The binder, a nanobody, covers a face of the small ribosomal subunit protein uS19 made of short helices and the loops around them, with both nonpolar and charged side chains. All structures here are modelled, and every change in binding is calculated from them rather than measured.

Target sequence: MPRSIKKGPFVDNHLIKKVEKAVAGNDKRPIKTWSRRSMIVPEMVGLTIAVHNGRLHVPVYVTENMVGYKLGEFAATRTFRGHSGDRKAKGAEESKASE

Starting nanobody: QVQLQESGGGLVQAGGSLRLSCAASGNTSNIDFTGWYRQAPGKERELVAGILSSGSTNYADSVKGRFTISRDNAKNTVYLQMNSLKPEDTAVYYCAVLQRSPVRPSEYYIYWGQGTQVTVSS

Predicted starting complex, target first:
Amino acid sequence: MPRSIKKGPFVDNHLIKKVEKAVAGNDKRPIKTWSRRSMIVPEMVGLTIAVHNGRLHVPVYVTENMVGYKLGEFAATRTFRGHSGDRKAKGAEESKASE
Amino acid sequence: QVQLQESGGGLVQAGGSLRLSCAASGNTSNIDFTGWYRQAPGKERELVAGILSSGSTNYADSVKGRFTISRDNAKNTVYLQMNSLKPEDTAVYYCAVLQRSPVRPSEYYIYWGQGTQVTVSS
């Protein structure tokens, strides 16, 4: 069976450019993005990426445990469990992603 | 550049165990992350377990306590030990590696294996 090379991990161009700039400039300010589908890569560890959940940008502090997941898995879209739930936005907990 | 060969899949009864292997060959330098993903029919491919070059591991909640990812650096092989298998674990399992570019450190390549079928019968 041939083992094929696929495209690089999917990270939207505008997000990867922001990540590169932040790392190069040692800029720790949150990076806003709508790219819920982008894969978390090791270069993002230690950054805060504010991921849009359809309503607002949820800040996600990226840890090693998040590498390989999609950003959107940490920015929940359910309003009942989000802000109005009074505990914490699910994605902002930075707990291990699980359905 | 990197070739991945999965093995160890098959048919197993619920409650049983399987051990998947992902052997990497070719230029295996600068692999920062290896992950096992799975895709069941009609579902998206999902990360099941990952291991970073640092040795840090992570697991999907659905498999915590049942699956263990490990690495043998001498053999360039990452394993997924799957215990207490359930019918809902039935999927094609893929290993993937993230390799950092030696020329541009901010660039990553991803390589996927061909997949190995795991079928858990009730």
């Amino acid at each position: 069976m041939p083992r094929s090379i696929k495209k690089g991990p999917f990270v939207d161009n505008h997000l990867i450019k922001k990540v590169e700039k932040a790392v190069a400039g040692n800029d720790k300010r949150p990076i806003k993005t709508w790219s819920r589908r982008s894969m978390i890569v090791p270069e993002m560890v230690g950054l805060t990426i504010a991921v849009h959940n359809g309503r607002l940008h949820v800040p996600v502090y990226v840890t090693e445990n998040m590498v390989g997941y999609k950003l959107g898995e940490f920015a929940a879209t359910r309003t009942f469990r989000g802000h109005s739930g009074d505990r914490k936005a699910k994605g902002a907990e930075e707990s291990k992603a699980s359905e | 550049q990197v070739q991945l060969q999965e093995s160890g899949g098959g048919l197993v009864q619920a409650g049983g165990s399987l051990r998947l292997s992902c052997a990497a060959s070719g230029n295996t330098s600068n692999i920062d992350f290896t992950g096992w993903y799975r895709q069941a029919p009609g579902k998206e491919r999902e990360l099941v377990a990952g291991i970073l070059s640092s040795g840090s591991t992570n697991y999907a909640d659905s498999v915590k306590g049942r699956f263990t990812i490990s690495r043998d650096n001498a053999k360039n092989t990452v394993y997924l030990q799957m215990n207490s298998l359930k019918p809902e674990d039935t999927a094609v399992y893929y290993c993937a590696v993230l390799q950092r570019s030696p020329v541009r450190p901010s660039e990553y390549y991803i390589y996927w294996g061909q997949g190995t079928q795991v079928t858990v019968s009730s």

Residues are numbered sequentially along each chain, not by an antibody scheme. At the start, the binder's Phe33, Tyr37 and Leu47 meet the target loop from Val67 to Tyr69, while CDR2 hydrogen-bonds to target Glu64 and Asn65. CDR3 lies across target Pro9, Glu20, Met39 and Val41 to Glu43. Each mutant carries swaps in the binder and is compared with the parent sequence, the best design up to that point, which stays in place unless beaten.

Phe33Ile replaces a CDR1 ring that packs against target Val67 and Gly68. With it applied, predicted binding is sharply reduced. The model cannot place the mutant with confidence. Glycine leaves the target backbone exposed, and a flat ring may cover it better than a branched side chain.

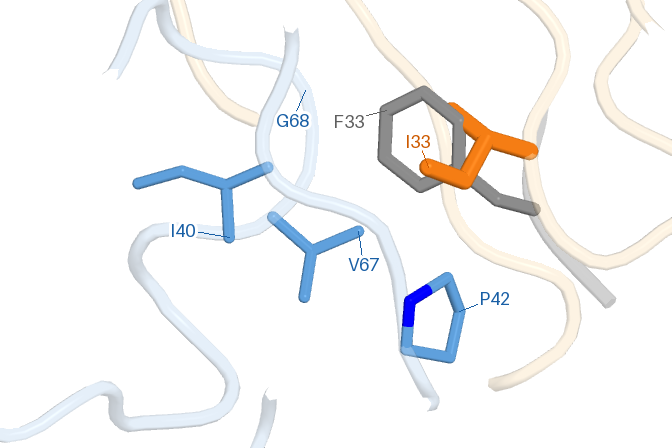
Phe33Ile beside target Pro42, Val67 and Gly68, with the old side chain gray, the new one orange and the target blue. The close-ups each come from a single predicted structure, whose polar contacts are dashed; some don't hold up in repeat predictions, and the text doesn't count them.

Phe33Trp + Tyr109Gln changes the same ring and a CDR3 tyrosine that grazes target Gly8 and Pro9. The predicted effect is an improvement, and this mutant becomes the parent sequence. Trp33 still covers Val67 and Gly68, and Gln109 hydrogen-bonds to target Lys6. Binder Ser106 gains a hydrogen bond to target Glu43, while binder Glu44 loses its salt bridge to target Lys70. Either the broader ring or the new polar contacts could be responsible.

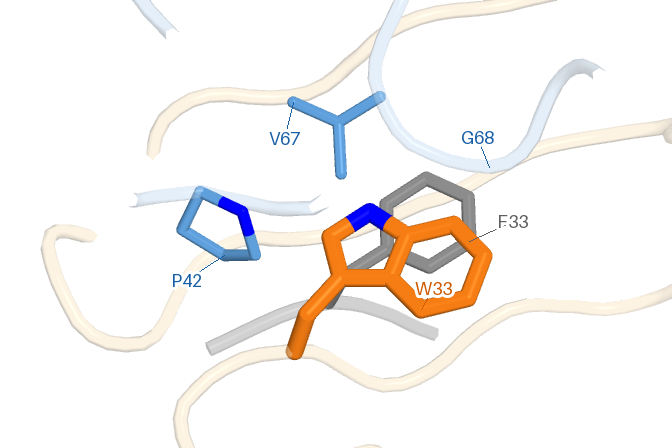
Phe33Trp with target Pro42, Val67 and Gly68.

Leu52Lys + Ser106Arg replaces a CDR2 leucine resting on target Pro42 and Glu64, and the CDR3 serine that touches target Glu20 and bonds to Glu43. The computed advantage goes to the parent sequence by a wide margin. Lys52 forms a salt bridge with Glu64, and Arg106 lies against target Lys17 and Glu20, but hydrogen bonds from binder Ser56 and Asn58 disappear. The long side chains may disrupt more than their charges repay.

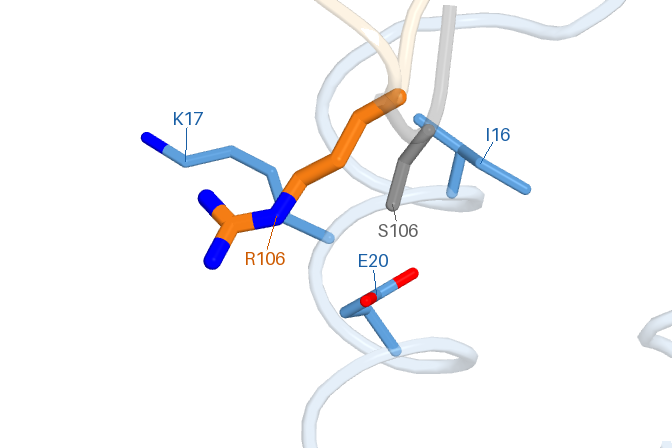
Ser106Arg near target Ile16, Lys17 and Glu20, with the parent overlaid on the mutant's pose.

Leu52Tyr + Ile110Tyr alters that leucine and a CDR3 isoleucine packed against target Phe10 and Met39. The pair appears highly detrimental to predicted binding. No reliable pose emerges, so crowding by one or both rings is only a guess.

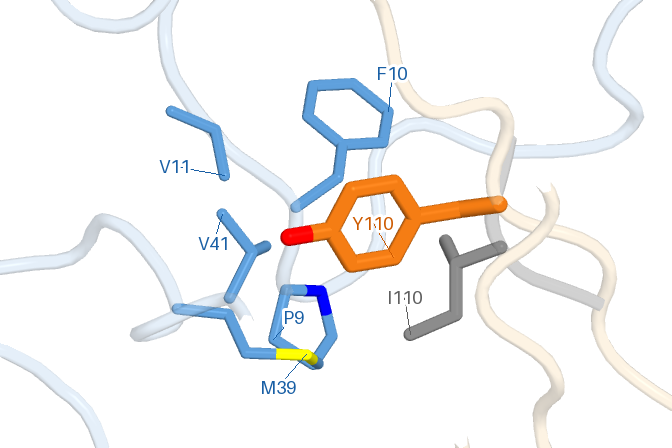
Ile110Tyr among target Pro9, Phe10, Met39 and Val41.

Pro105Glu replaces a CDR3 proline at the fringe of target Glu43. The model flags an affinity loss. Glu105 is just as peripheral, so contacts do not explain it. Proline may help hold the loop's shape, or an added acid may be unwelcome near Glu43.

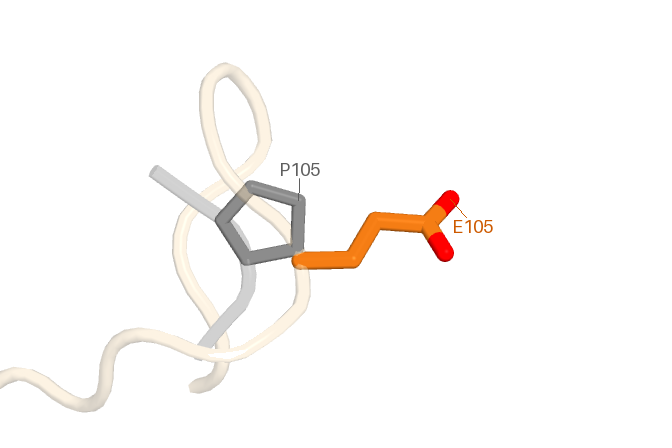
Pro105Glu, with no target residue close enough to draw.

Trp33Phe + Ile110Glu changes the ring over target Val67 and Gly68 and the isoleucine on target Phe10 and Met39. With both applied, binding is expected to fall steeply. Phe33 keeps its partners, but Glu110 only brushes target Gly8 and Phe10, and binder Ser106 loses its bond to target Glu43. A carboxylate is probably a poor match for this nonpolar patch.

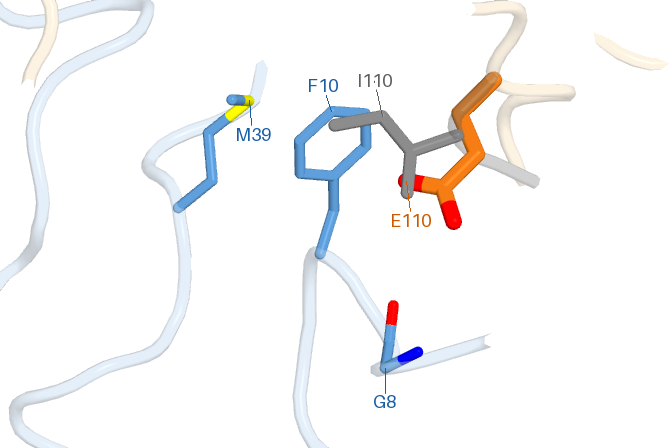
Ile110Glu with target Gly8, Phe10 and Met39.

Arg100Gln + Tyr108Phe replaces two CDR3 residues: an arginine salt-bridged to target Glu43, and a tyrosine lying across target Val41, Pro42 and Glu43. The prediction is a severe impairment. Gln100 retains a hydrogen bond to Glu43, while Phe108 moves onto target Val11, Ile16 and Val41. The pose shifts, bringing binder Asp32 close to the like-charged Glu43. Loss of the positive charge, the hydroxyl or both may unsettle this region.

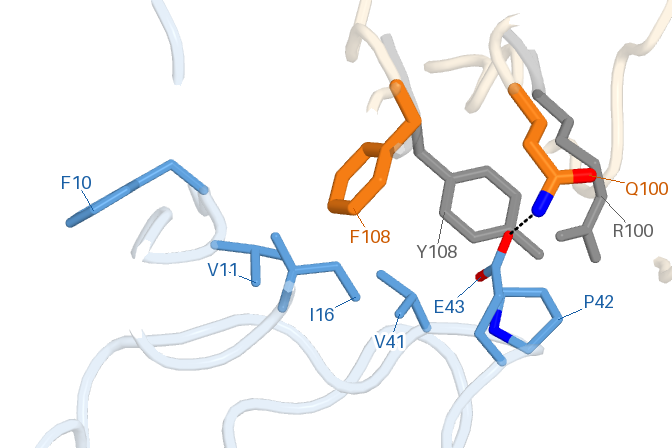
Arg100Gln + Tyr108Phe around target Ile16, Val41, Pro42 and Glu43.

Trp33Phe + Arg100Lys changes the ring on target Val67 and Gly68 and the arginine paired with target Glu43. In modelled binding, the parent sequence has the advantage. Both new residues keep those contacts, including the salt bridge, though binder Leu52 leaves target Pro42. The smaller ring or lysine's more limited hydrogen bonding could account for the difference.

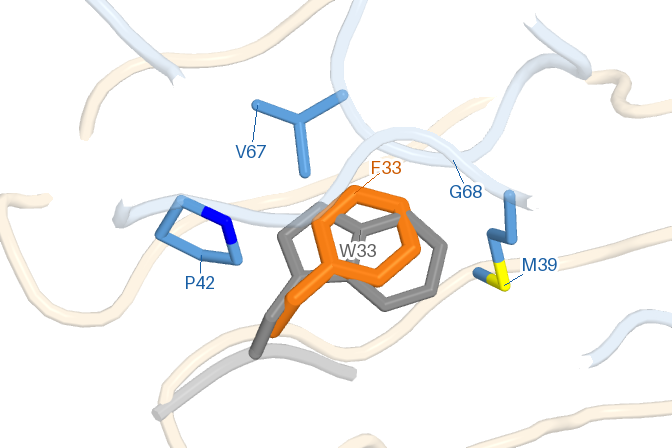
Trp33Phe with target Met39, Pro42, Val67 and Gly68.

Asp32Val + Trp33Phe replaces adjacent CDR1 residues, the first against target Pro42 and the second against target Val67 and Gly68. The combination appears detrimental to computed binding. Both keep their partners, but binder Leu52 again leaves Pro42, Leu98 leaves target Met39, and Ser106 redirects its hydrogen bond from target Glu43 to Glu20. The cost may lie in these indirect changes.

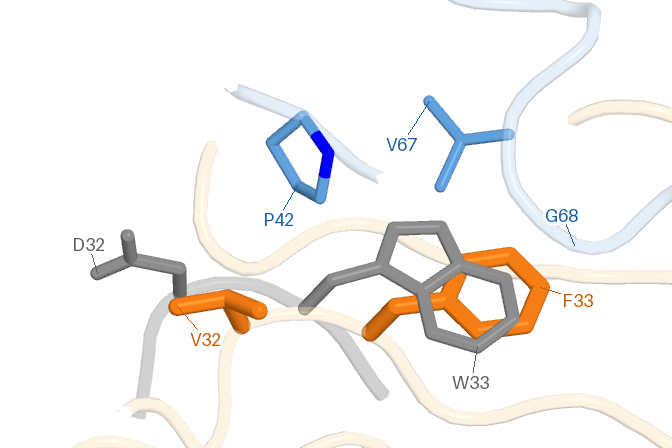
Asp32Val + Trp33Phe beside target Pro42, Val67 and Gly68.

Trp33Phe + Ile110Met pairs the swap over target Val67 and Gly68 with a change to the isoleucine on target Phe10 and Met39. It is flagged as a predicted affinity loss. Met110 keeps Met39 and makes a backbone hydrogen bond with target Lys7, but gives up Phe10. The setback is milder than with Glu110 alongside the same Phe33, which suggests that position 110 prefers a nonpolar side chain. Every mutant restoring Phe33 trails its parent, though each carries a second swap.

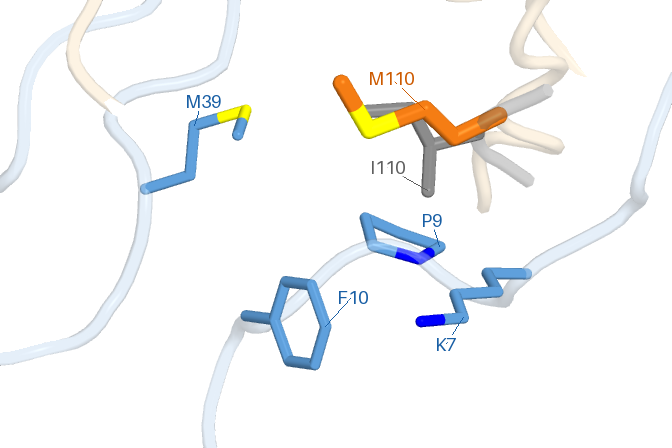
Ile110Met with target Lys7, Pro9, Phe10 and Met39.

Tyr111Arg replaces a CDR3 tyrosine that skims target Ser4 and Ile5. With it applied, predicted binding is enhanced, and the swap joins the parent sequence. Arg111 makes no lasting target contact, so the benefit is presumably indirect. The pose shifts: binder Trp33 reaches target Met39, Tyr37 reaches target Pro9, and Glu44 regains its salt bridge to target Lys70, while binder Tyr108 leaves target Pro42 and Glu43.

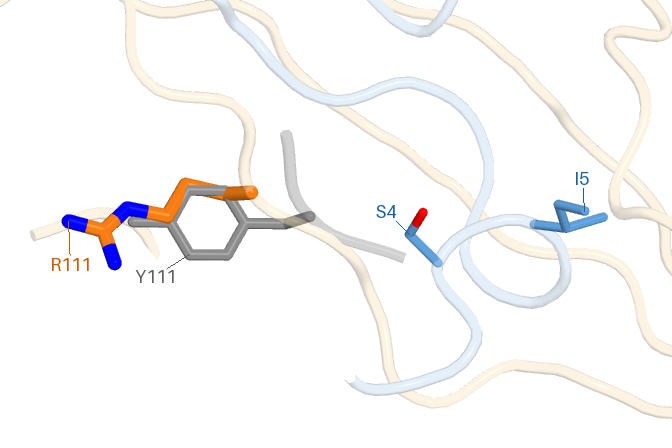
Tyr111Arg near target Ser4 and Ile5.

Tyr59Gln + Glu107Tyr changes a CDR2 tyrosine in light contact with target Tyr69 and a CDR3 glutamate against target Asn13. The model predicts an improvement, and both swaps are carried forward. Gln59 remains marginal, whereas Tyr107 packs against Ile16 and Glu20 on a target helix. In the shifted pose, binder Arg104 forms a salt bridge with Glu20, Leu98 reaches target Phe10, and Ser106 bonds to target Glu43 again. The ring may anchor CDR3 on the helix, although two swaps arrive together.

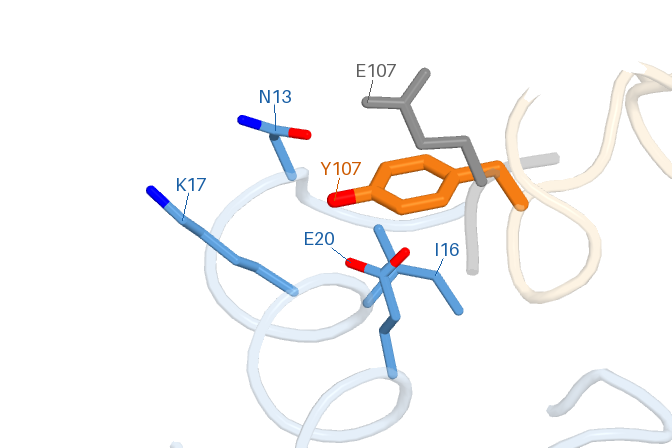
Glu107Tyr along target Asn13, Ile16, Lys17 and Glu20.

Tyr107Glu removes that ring from target Ile16 and Glu20 while retaining Gln59. The computed comparison favors the parent sequence. Glu107 touches target Asn13 and forms a salt bridge with target Lys17, but the pose moves and binder Arg104 loses its bridge to Glu20. This single swap shows that Tyr107 contributes in the model, probably by covering Ile16 and positioning the loop.

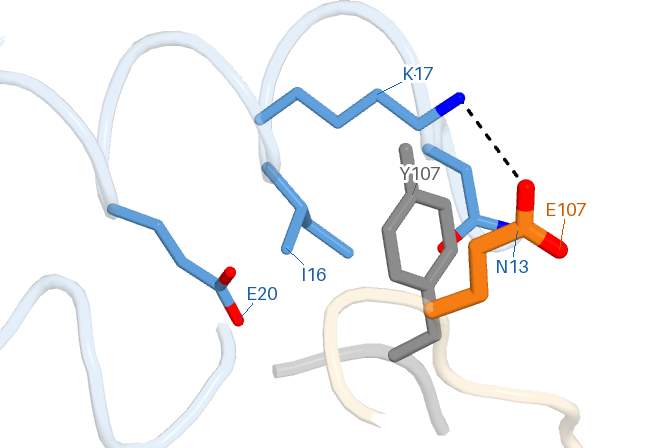
Tyr107Glu along target Asn13, Ile16, Lys17 and Glu20.

Leu98Trp + Ser106Arg replaces a CDR3 leucine nestled among target Phe10, Met39 and Val41, and the serine against target Glu20 and Glu43. The pair appears very harmful to predicted binding. Trp98 spreads over target Val11, Ile16 and Val41 to Glu43, with a hydrogen bond to Glu43, while Arg106 hardly reaches Glu20. The pose shifts, and binder Tyr107 and Tyr108 lose contacts. Added bulk may displace them, but neither swap can be blamed alone.

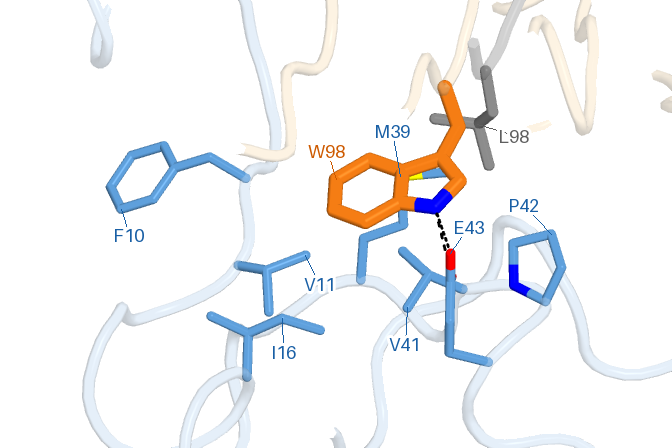
Leu98Trp among target Phe10, Ile16, Met39, Val41 and Glu43.

Tyr107Glu + Ile110Asp changes the ring on target Ile16 and Glu20 and the isoleucine on target Phe10 and Met39. The model flags a large affinity loss. Glu107 keeps only Ile16, Asp110 keeps only Phe10, and binder Tyr108 comes off Phe10. The drop exceeds that of Tyr107Glu alone, again suggesting that an acid at 110 suits the nonpolar patch poorly.

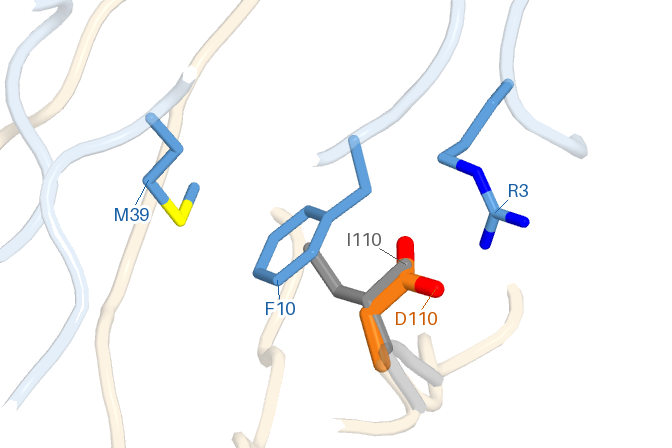
Ile110Asp near target Arg3, Phe10 and Met39.

Gln109Tyr restores the starting residue where glutamine only brushes target Phe10. With it applied, modelled binding is reduced. Tyr109 merely grazes target Pro9, so the contacts offer no explanation. The result does support a contribution from Gln109, which first arrived together with Trp33.

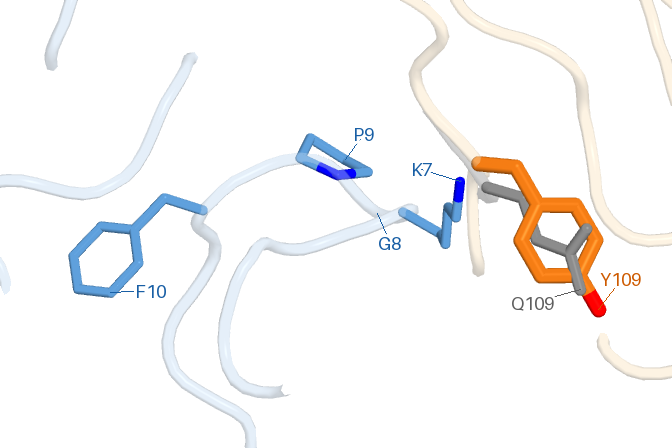
Gln109Tyr beside target Lys7, Gly8, Pro9 and Phe10.

Asp32Ser + Ser54Arg replaces the aspartate against target Pro42 and a CDR2 serine at the edge of target Glu64. The expected effect is an impairment. Ser32 retains little contact with Pro42, and Arg54 finds no stable partner despite the nearby acid. The pose shifts, breaking the links from binder Arg104 to target Glu20 and Ser106 to target Glu43, which may explain the loss.

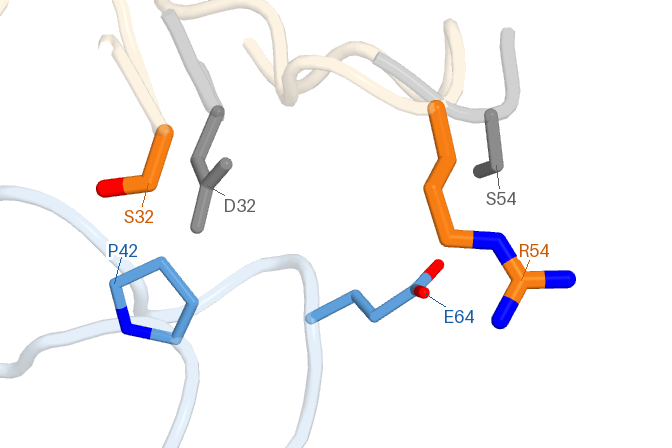
Asp32Ser + Ser54Arg with target Pro42 and Glu64.

Asp32Val changes only the aspartate resting on target Pro42. The predicted advantage lies with the parent sequence. Val32 still packs on Pro42, but binder Leu98 leaves target Phe10 and Ser106 loses its bond to target Glu43. Since that bond vanishes in every mutant lacking Asp32, the aspartate may help organize the neighboring CDR3.

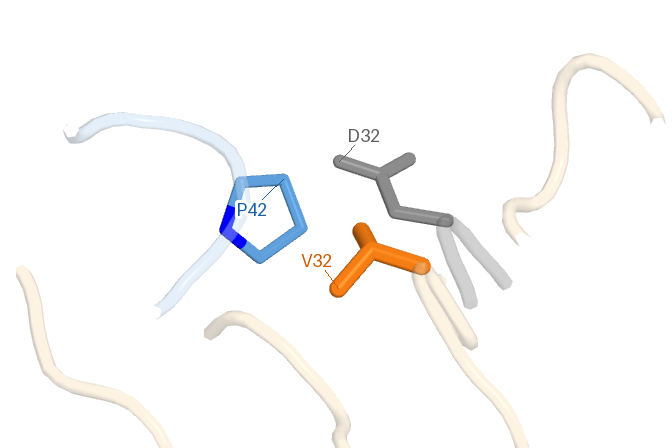
Asp32Val against target Pro42.

Ser56Arg + Tyr108His replaces a CDR2 serine hydrogen-bonded to target Glu64, and the tyrosine that covers target Phe10, Val41, Pro42 and Glu43 and bonds to the Glu43 backbone. The pair appears strongly detrimental to computed binding. The model finds no dependable pose. Arginine may be too long for the serine's place, or histidine too short and polar for the tyrosine's.

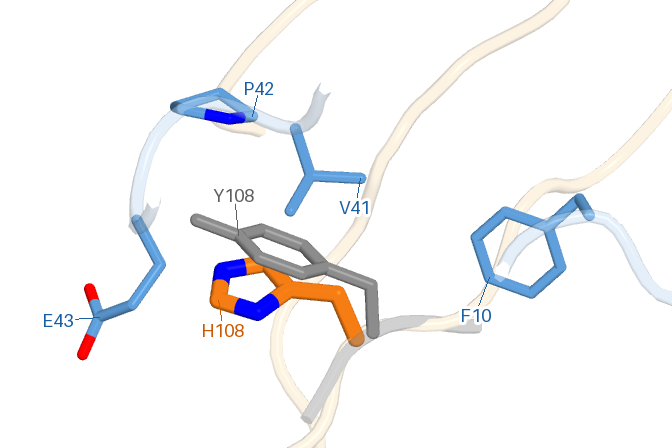
Tyr108His with target Phe10, Val41, Pro42 and Glu43, the mutant overlaid on the parent's pose.

The best design overall carries Phe33Trp + Tyr59Gln + Glu107Tyr + Tyr109Gln + Tyr111Arg. It is predicted to bind far better than the starting nanobody, and its interface is modelled with confidence.

Final sequence: QVQLQESGGGLVQAGGSLRLSCAASGNTSNIDWTGWYRQAPGKERELVAGILSSGSTNQADSVKGRFTISRDNAKNTVYLQMNSLKPEDTAVYYCAVLQRSPVRPSYYQIRWGQGTQVTVSS

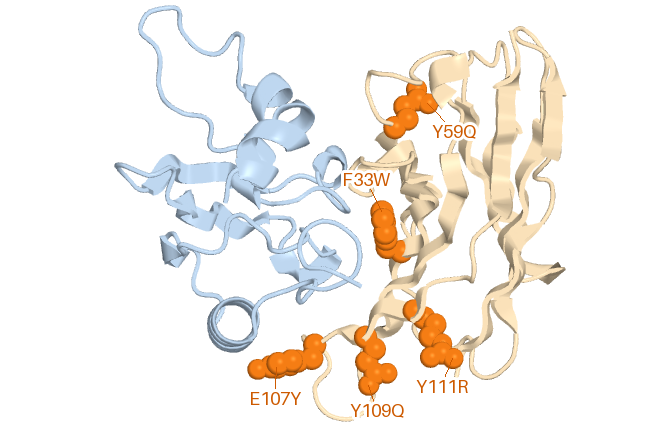
The final complex, with the target pale blue, the binder pale orange and side chains that differ from the start as orange spheres.

The predictions favor a binder that covers this target's nonpolar patches closely and meets its glutamates with well-placed polar groups. Over target Val67 and Gly68, binder position 33 wants an aromatic ring, probably tryptophan. Target Phe10, Met39 and Val41 are best served, among the residues tried, by Leu98 and Ile110, with Tyr108 extending across to target Pro42 and Glu43. Target Ile16 favors a tyrosine at binder position 107, even over a glutamate that can form a salt bridge nearby.

Around this core, the favored design pairs binder Arg100 and Ser106 with target Glu43, Arg104 with target Glu20, and Ser56 with target Glu64. Binder Asp32 and Leu52 rest on target Pro42, while the unvaried Tyr37, Leu47 and Asn58 hold the target stretch from Asn65 to Tyr69. Binder Pro105, Gln109 and Arg111 are also preferred despite making little direct contact.

The predictions argue against isoleucine at binder position 33, valine at 32, and acids at 105, 107 or 110. With less certainty, since these swaps come only in pairs, they also disfavor larger side chains at 52, 98 and 110, replacements for Arg100 or Tyr108, and arginine in place of Ser54, Ser56 or Ser106 near the target's glutamates.